# Editing a minibinder against a thioredoxin family protein

The target is a thioredoxin family protein from a Dependentiae bacterium.

Target sequence: MNFKTIALTFVLCSTSLLLAHPTYLTSVEKYNSLFNSSKPMITMYTSPSCGPCMQMKPDFYKASNTHTDISFCLVEINKPEMKDLTQRLQIQSIPTIILSCDGKIIARTRGRLTKRELEQEITQFKDALAQRSKKSQETTKKLVPSADKNVKKAPVVRK

Starting binder sequence: SLEETFLSYFDYLRDEFREMGISRRQIREVERIVRLVEQGRATPASLRRFIALMDRTYREWSIANN

Folding the sequences together gives this model.
Amino acid sequence: MNFKTIALTFVLCSTSLLLAHPTYLTSVEKYNSLFNSSKPMITMYTSPSCGPCMQMKPDFYKASNTHTDISFCLVEINKPEMKDLTQRLQIQSIPTIILSCDGKIIARTRGRLTKRELEQEITQFKDALAQRSKKSQETTKKLVPSADKNVKKAPVVRK
Amino acid sequence: SLEETFLSYFDYLRDEFREMGISRRQIREVERIVRLVEQGRATPASLRRFIALMDRTYREWSIANN
């Protein structure tokens, strides 16, 4: 039954929509909208002149087709319109991956990831989100290893 | 490696090259590099050039369609 659910949804939405291509963000307003939404988000900080970024991008693109429950986005640090964001986040090297949900940063990884390392980060991200929901019910914070400090208990903040 | 990166880009984009606006001549050039990689004869300069082409093509398409 599980394959029919996923495959039928993809067919109904057409092939282009089913290949949920990562989005290059060109405004901080669009970034903020996605960052504050309840859908988990992965943002890769990059530039066209970055060799290790180029090596990572195909794996990042393919992961977006597998993990359709996550928004995959790219931000180019060389774009002036994104400078306020990248300075606020203190992006000091590229590639950098930031994993976030509900207006909170859950994890950050600096440097090129292999395909396997990227999938491991995504799996750990999903596990952290699931465990935070359970631990929010138990009101405990001692198990927040890679996502640190940024434990969210509340759902989306009104703003 | 550069070869793995090039092949990964090609594999991801191959079915969408025309939709993304890459020219038929450029597609033939990319396919030629695929064959050189299979023969162990692709140069790093050619791999970097065509990785950059494919990345720029996708990036421009993504921005235009968002």
């Amino acid at each position: 039954m599980n394959f029919k659910t996923i495959a039928l949804t993809f067919v109904l939405c057409s092939t282009s929509l089913l290949l949920a291509h990562p989005t290059y963000l060109t405004s901080v307003e669009k970034y903020n909208s996605l960052f504050n939404s309840s859908k988990p988000m992965i943002t890769m900080y990059t530039s066209p002149s970055c060799g290790p970024c180029m090596q990572m991008k195909p794996d990042f693109y393919k992961a977006s087709n597998t993990h359709t429950d996550i928004s995959f986005c790219l931000v180019e640090i060389n774009k002036p319109e994104m400078k306020d964001l990248t300075q606020r986040l203190q992006i000091q090297s590229i590639p950098t991956i930031i994993l976030s949900c509900d207006g909170k940063i859950i994890a950050r990884t600096r440097g090129r990831l292999t395909k396997r390392e990227l999938e491991q980060e995504i799996t750990q991200f999903k596990d952290a989100l699931a465990q935070r929901s359970k631990k929010s019910q138990e009101t405990t914070k001692k198990l927040v290893p890679s996502a640190d400090k940024n434990v969210k208990k509340a759902p989306v903040v009104r703003k | 490696s550069l070869e793995e990166t090039f092949l990964s880009y090609f594999d991801y984009l191959r079915d969408e090259f025309r939709e993304m606006g890459i020219s038929r001549r450029q597609i033939r050039e990319v396919e030629r590099i695929v064959r050189l990689v299979e023969q162990g004869r692709a140069t790093p300069a050619s791999l970097r050039r065509f990785i950059a082409l494919m990345d720029r093509t996708y990036r421009e398409w993504s921005i235009a369609n968002n």

All structures and binding effects described here are computed predictions, not laboratory measurements.

## 1. R59L and W61H

The starting binder is the first reference, meaning the best design so far. What happens when its helix 3 receives R59L and W61H?

Result: The pair is computed to be strongly unfavorable. Binder R59 rests against target Y24 and forms a salt bridge with target E76, while binder W61 covers target H21. The candidate cannot be placed reliably. Losing the charge, the large ring or both may be responsible.

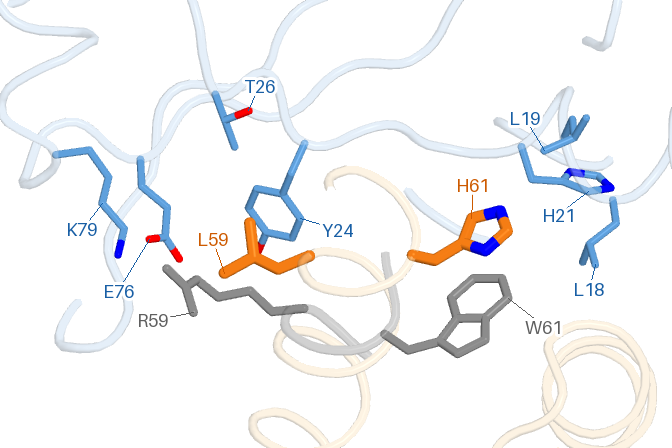
R59L and W61H, with old side chains gray, new ones orange and target residues, including H21, Y24 and E76, blue. Only one of the repeated predictions is pictured each time, with dashes for its possible hydrogen bonds; the description keeps to bonds found in a majority of the models.

## 2. E19N and D55F

How does the binder fare with E19N in a loop and D55F in helix 3?

Result: These edits are expected to hurt badly. Binder E19 has no stable partner, but D55 touches target M54 and pairs with target K57. Phenylalanine cannot make that salt bridge, a plausible cost, though the candidate's binding position is uncertain.

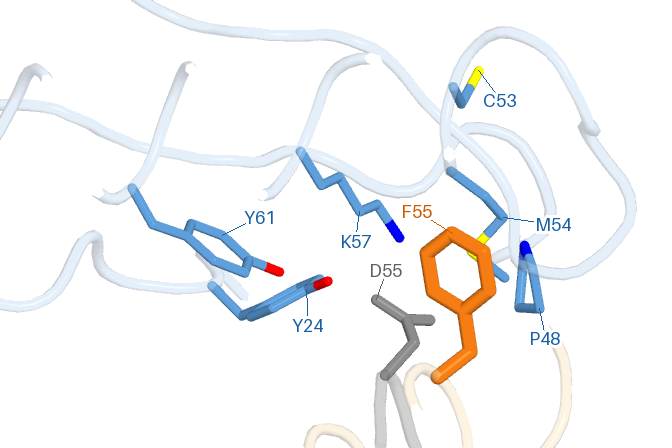
D55F laid onto the reference pose, near target M54, K57 and Y61.

## 3. Y12T and I51F

What follows from Y12T in helix 1 together with I51F in helix 3?

Result: The combination is computed to be very unfavorable. Binder Y12 lies against target H21, Y61 and K62, whereas threonine meets target L19 instead. Binder F51 gains packing against target K57, P58 and Y61, but the binder shifts and its D11 loses a salt bridge to target K62. The new contacts apparently do not compensate.

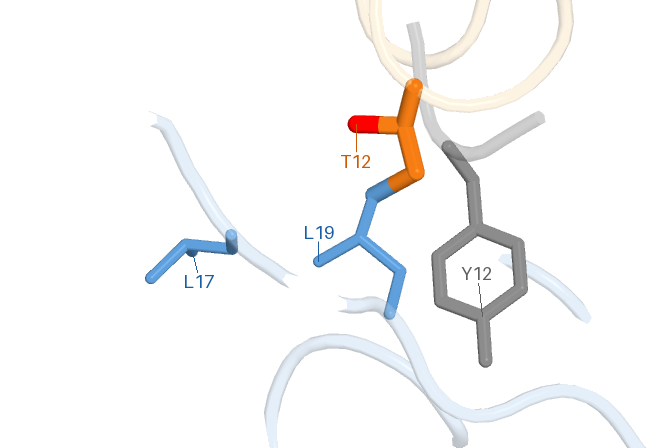
Y12T near target L17 and L19, with the old binder laid onto the new pose.

## 4. T5I and S8D

Does helix 1 benefit from T5I and S8D?

Result: The pair is expected to hurt. Binder position 5 still touches target Q55, and position 8 still touches target P58. The aspartate adds a salt bridge to target K62 but also approaches target D59, whose repulsion may outweigh that gain.

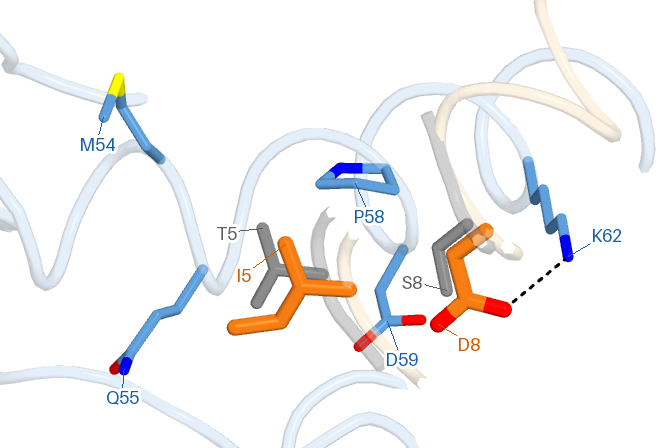
T5I and S8D beside target Q55, P58, D59 and K62.

## 5. S62W

What does S62W alone do in helix 3?

Result: This edit is computed to be highly unfavorable. Binder S62 hydrogen-bonds to the backbone of target Y24, and with tryptophan no dependable pose emerges. A bulky ring probably suits this polar backbone contact poorly.

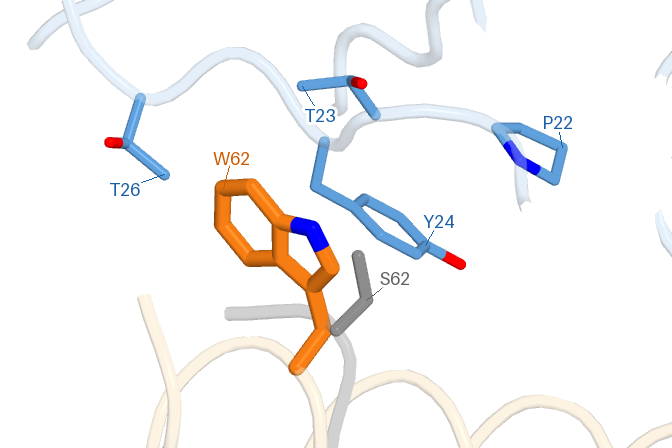
S62W beside target P22, T23 and Y24.

## 6. I63A

How does shortening a helix 3 side chain with I63A affect the design?

Result: It is expected to hurt greatly. Binder I63 nestles against target Y24 and T26; alanine holds no lasting contact, and the binder moves. As the only edit, it suggests that isoleucine's branched, nonpolar bulk anchors this end of the helix.

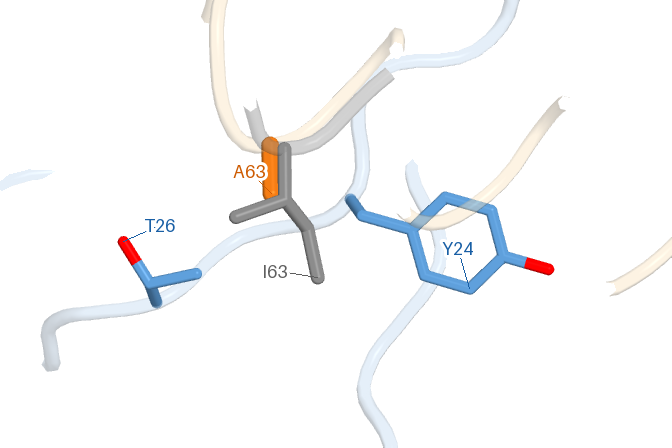
I63A facing target Y24 and T26.

## 7. S8L, Y9L and M20I

What comes of S8L and Y9L in helix 1, plus M20I in a loop?

Result: The set is computed to be strongly unfavorable. Both leucines keep contact with target P58, and binder L9 also reaches target Y61. Binder position 20 loses only a glancing touch on target H21. These contacts do not explain so large a setback.

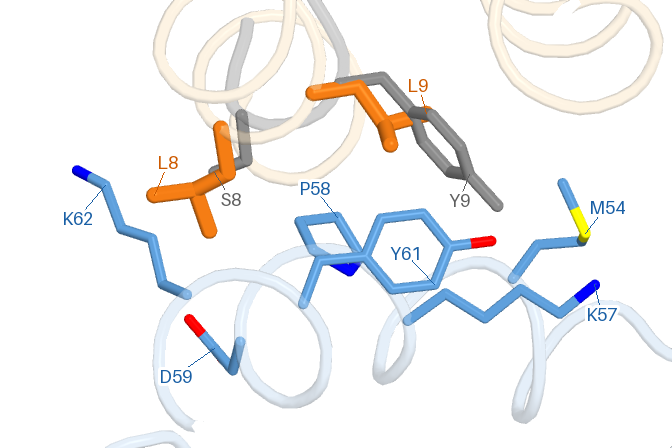
Y9L and S8L near target M54, P58 and Y61.

## 8. I51L, Y58H and I63E

How does helix 3 respond to I51L, Y58H and I63E?

Result: Together they are expected to hurt severely. Binder I51 only grazes target M54, but binder Y58 sits against target H21, Y24 and Y61, and binder I63 against target Y24 and T26. The candidate has no trustworthy pose, perhaps because more polar side chains replace these packing residues.

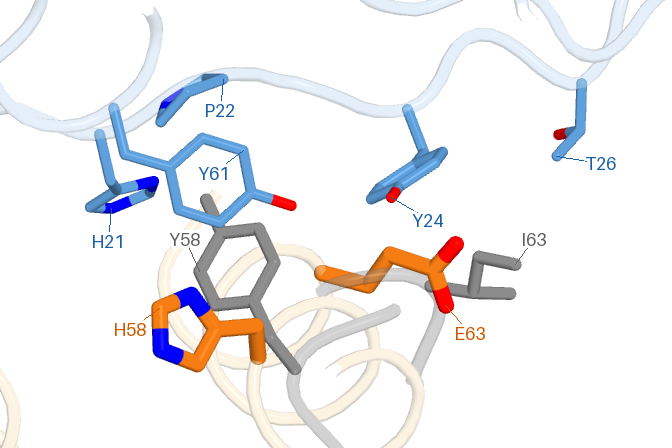
Y58H and I63E near target H21, Y24, T26 and Y61.

## 9. S8Y, E19Q and I63T

What if S8Y in helix 1, E19Q in a loop and I63T in helix 3 come together?

Result: This candidate is computed to be very unfavorable, and its placement is unresolved. Tyrosine may crowd target P58, where serine fits, while threonine offers target Y24 and T26 less nonpolar surface than isoleucine. The effects cannot be separated.

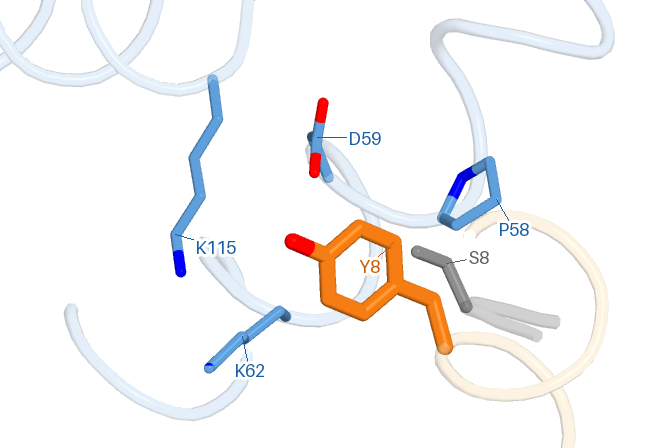
S8Y near target P58, D59 and K62.

## 10. Y58F

What is the effect of removing a hydroxyl from helix 3 with Y58F?

Result: The edit is expected to help, and this candidate becomes the reference. The ring stays against target H21 and Y61, leaves target Y24, and packs against target P22 instead of hydrogen-bonding to its backbone. Binder D55 gains a hydrogen bond to target Y61, while binder S62 loses its bond to target Y24 and binder R59 its packing against target E76. The site seems to prefer a nonpolar ring.

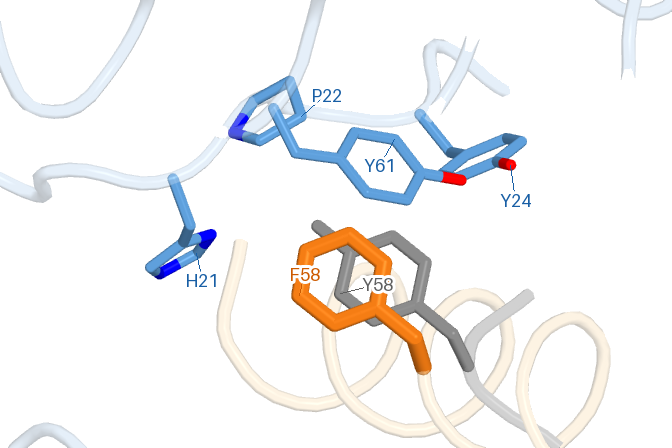
Y58F among target H21, P22, Y24 and Y61.

## 11. Y9F and E16S

How do Y9F in helix 1 and E16S in a loop compare with the new reference?

Result: They are computed to be favorable, and both carry forward. Binder F9 keeps tyrosine's contacts with target M54 and P58 and adds target K57, although binder D55 loses its hydrogen bond to target Y61. Binder position 16 has no persistent contact before or after. A better nonpolar fit at position 9 is plausible, but neither edit is tested alone.

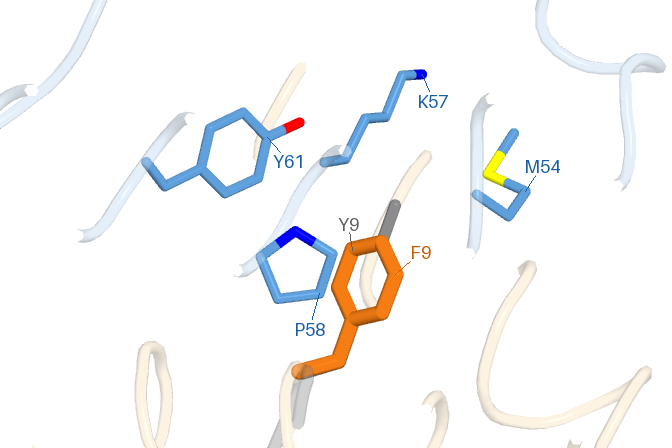
Y9F against target M54, K57 and P58.

## 12. S8D and S62D

What happens with an aspartate in each contacting helix, through S8D and S62D?

Result: The pair is expected to hurt badly. In the reference, binder S8 touches target P58, and binder S62 now hydrogen-bonds to the backbone of target P22. The candidate yields no reliable pose. Repulsion between binder D8 and target D59, as suggested by candidate 4, may contribute.

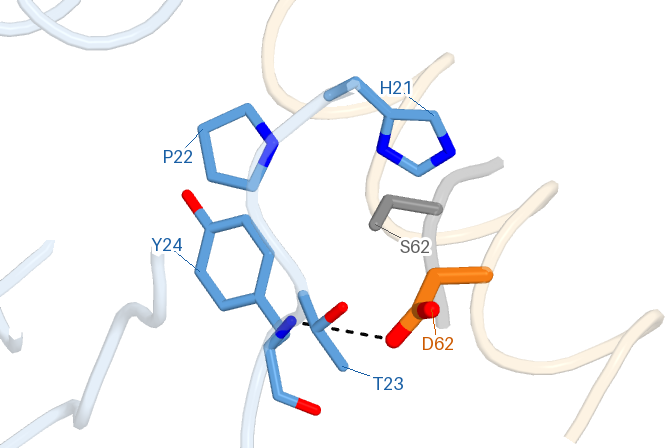
S62D near target H21, P22, T23 and Y24.

## 13. S8D, S62D and I63E

How do S8D and S62D fare alongside I63E in helix 3?

Result: The trio is computed to be highly unfavorable. Binder D62 hydrogen-bonds to target H21, but D8 merely brushes target K62, and E63 only skims target T26. The binder shifts, making new contacts with target L18, P58 and Y61 while its F9 leaves target M54 and K57 and its D11 loses target K62. Giving up the isoleucine's packing probably adds to the cost.

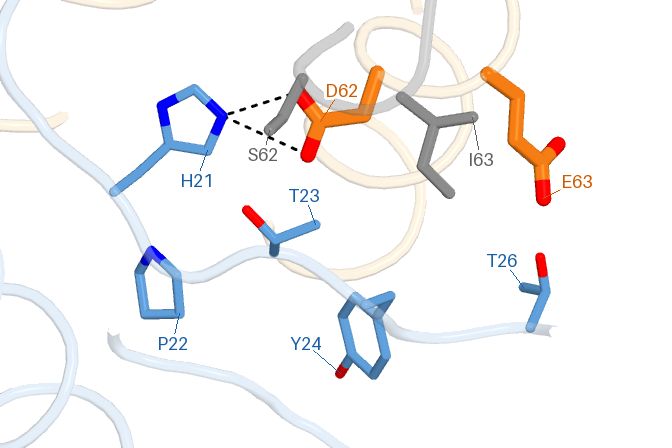
S62D and I63E near target H21, Y24 and T26, with the old binder laid onto the new pose.

## 14. S8F and S62I

What about nonpolar replacements for the same serines, S8F and S62I?

Result: These are expected to hurt greatly, and no clear binding arrangement is found. Isoleucine's side chain cannot hydrogen-bond to the backbone of target P22, and phenylalanine may be too large beside target P58.

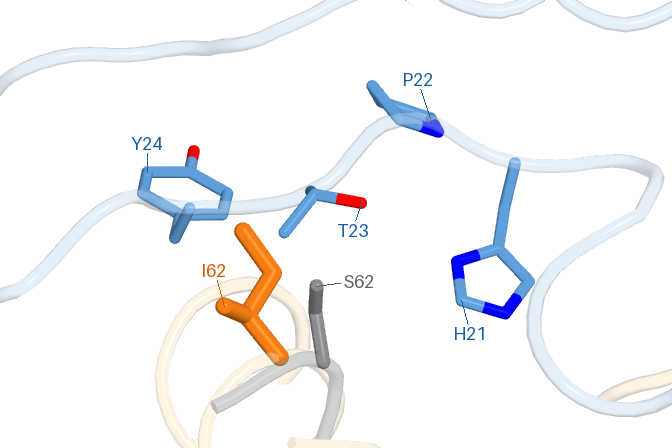
S62I laid onto the reference pose, near target H21, P22 and Y24.

## 15. F9I, Y12E and W61T

What follows from replacing aromatic rings in helices 1 and 3 with F9I, Y12E and W61T?

Result: The exchange is computed to be strongly unfavorable. In the reference, binder F9 meets target M54, K57 and P58; binder Y12 meets target Y61, K62 and N65; and binder W61 meets target H21. The candidate cannot be positioned with confidence, probably because so much packing surface disappears at once.

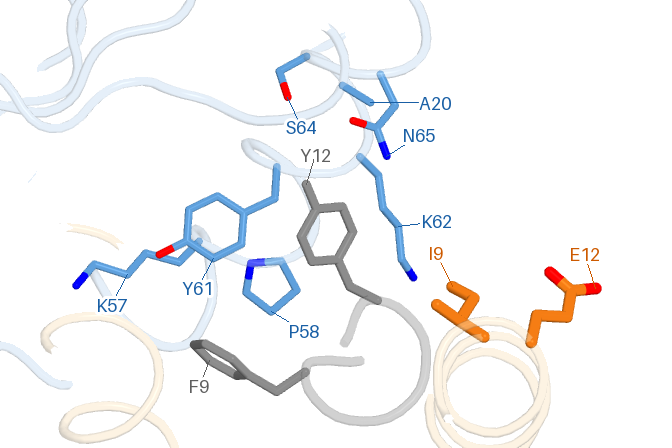
F9I and Y12E laid onto the reference pose, near target P58, Y61, K62 and N65.

## 16. S8E and Y12M

Does helix 1 gain from S8E and Y12M?

Result: They are expected to hurt severely. Binder E8 still touches target P58 but brings negative charge near target D59. Binder M12 reaches target P58 and Y61 but lacks tyrosine's contacts with target K62 and N65. Either change could be costly.

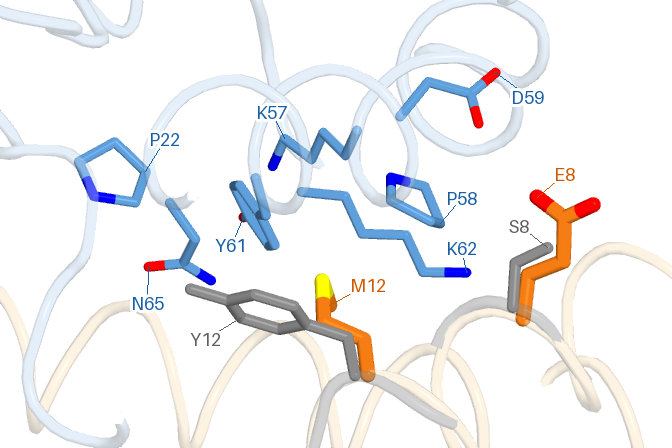
Y12M and S8E near target P58, D59, Y61 and N65.

## 17. M54F

What does M54F do in the binder's helix 3?

Result: It is computed to be very unfavorable. The binder's methionine has no regular partner, whereas phenylalanine reaches target Y61. Other contacts appear with target L19, P58 and Y61, but binder S8 loses target P58, and binder F9 loses target M54 and K57. The added ring seems to displace more useful packing.

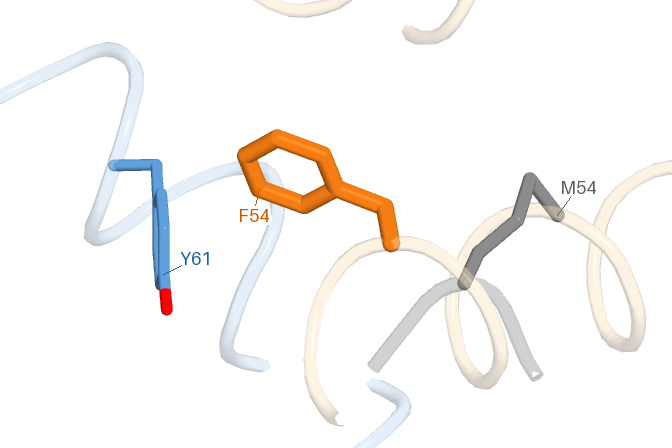
Binder M54F beside target Y61.

## 18. T57R, S62D and N66Q

How does the design fare with T57R and S62D in helix 3 and N66Q in the tail?

Result: The set is expected to help and is kept. Binder position 57 still has no lasting contact. Binder D62 trades serine's bond to target P22 for hydrogen bonds to target H21 and the Y24 backbone, and packs against target T23 and Y24. Binder Q66 keeps a bond to that backbone and adds contact with target T23. This polar network may explain the gain, though no edit is isolated. Both earlier S62D candidates also carry S8D, which may account for their setbacks.

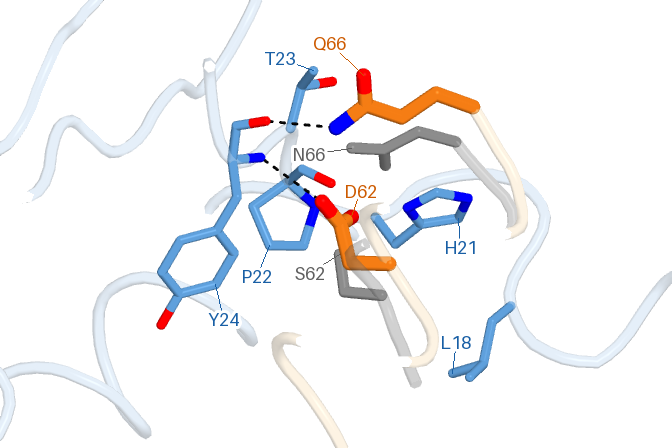
S62D and N66Q near target H21, T23 and Y24.

## The resulting design

Candidate 18 is the best overall. It carries Y9F, E16S, T57R, Y58F, S62D and N66Q, which together are computed to be strongly favorable relative to the start.

Final binder sequence: SLEETFLSFFDYLRDSFREMGISRRQIREVERIVRLVEQGRATPASLRRFIALMDRRFREWDIANQ

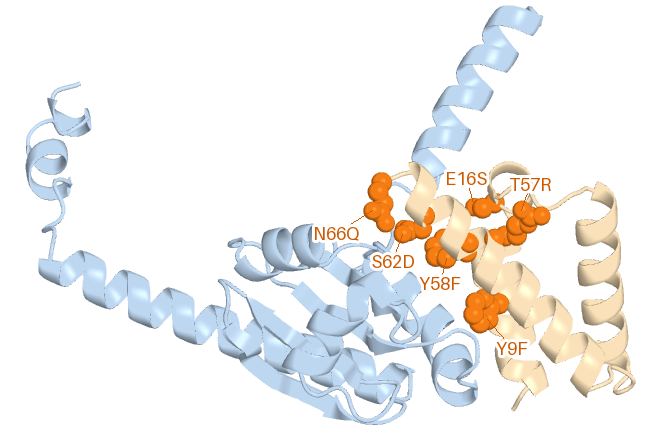
The whole final complex, with the target pale blue, the binder pale orange and side chains that differ from the start as orange spheres.

## What this target wants from a binder

On binder helix 1, the predictions favor aromatic rings: F9 against target M54, K57 and P58, and Y12 against target Y61, K62 and N65. They also favor keeping the small serine at position 8, although its replacements are only tested alongside other edits.

On helix 3, single edits support phenylalanine at 58, against target P22 and Y61, and isoleucine at 63, against target Y24 and T26. Combined edits suggest keeping binder W61 against target H21, along with the salt bridges from binder D55 to target K57 and binder R59 to target E76. Polar side chains at binder 62 and 66 appear to suit the target stretch from H21 to Y24.

The predictions argue against acidic or bulky residues at binder position 8, large nonpolar ones at 62, smaller or polar ones at 63, phenylalanine at 54, and removal of the interface's aromatic rings.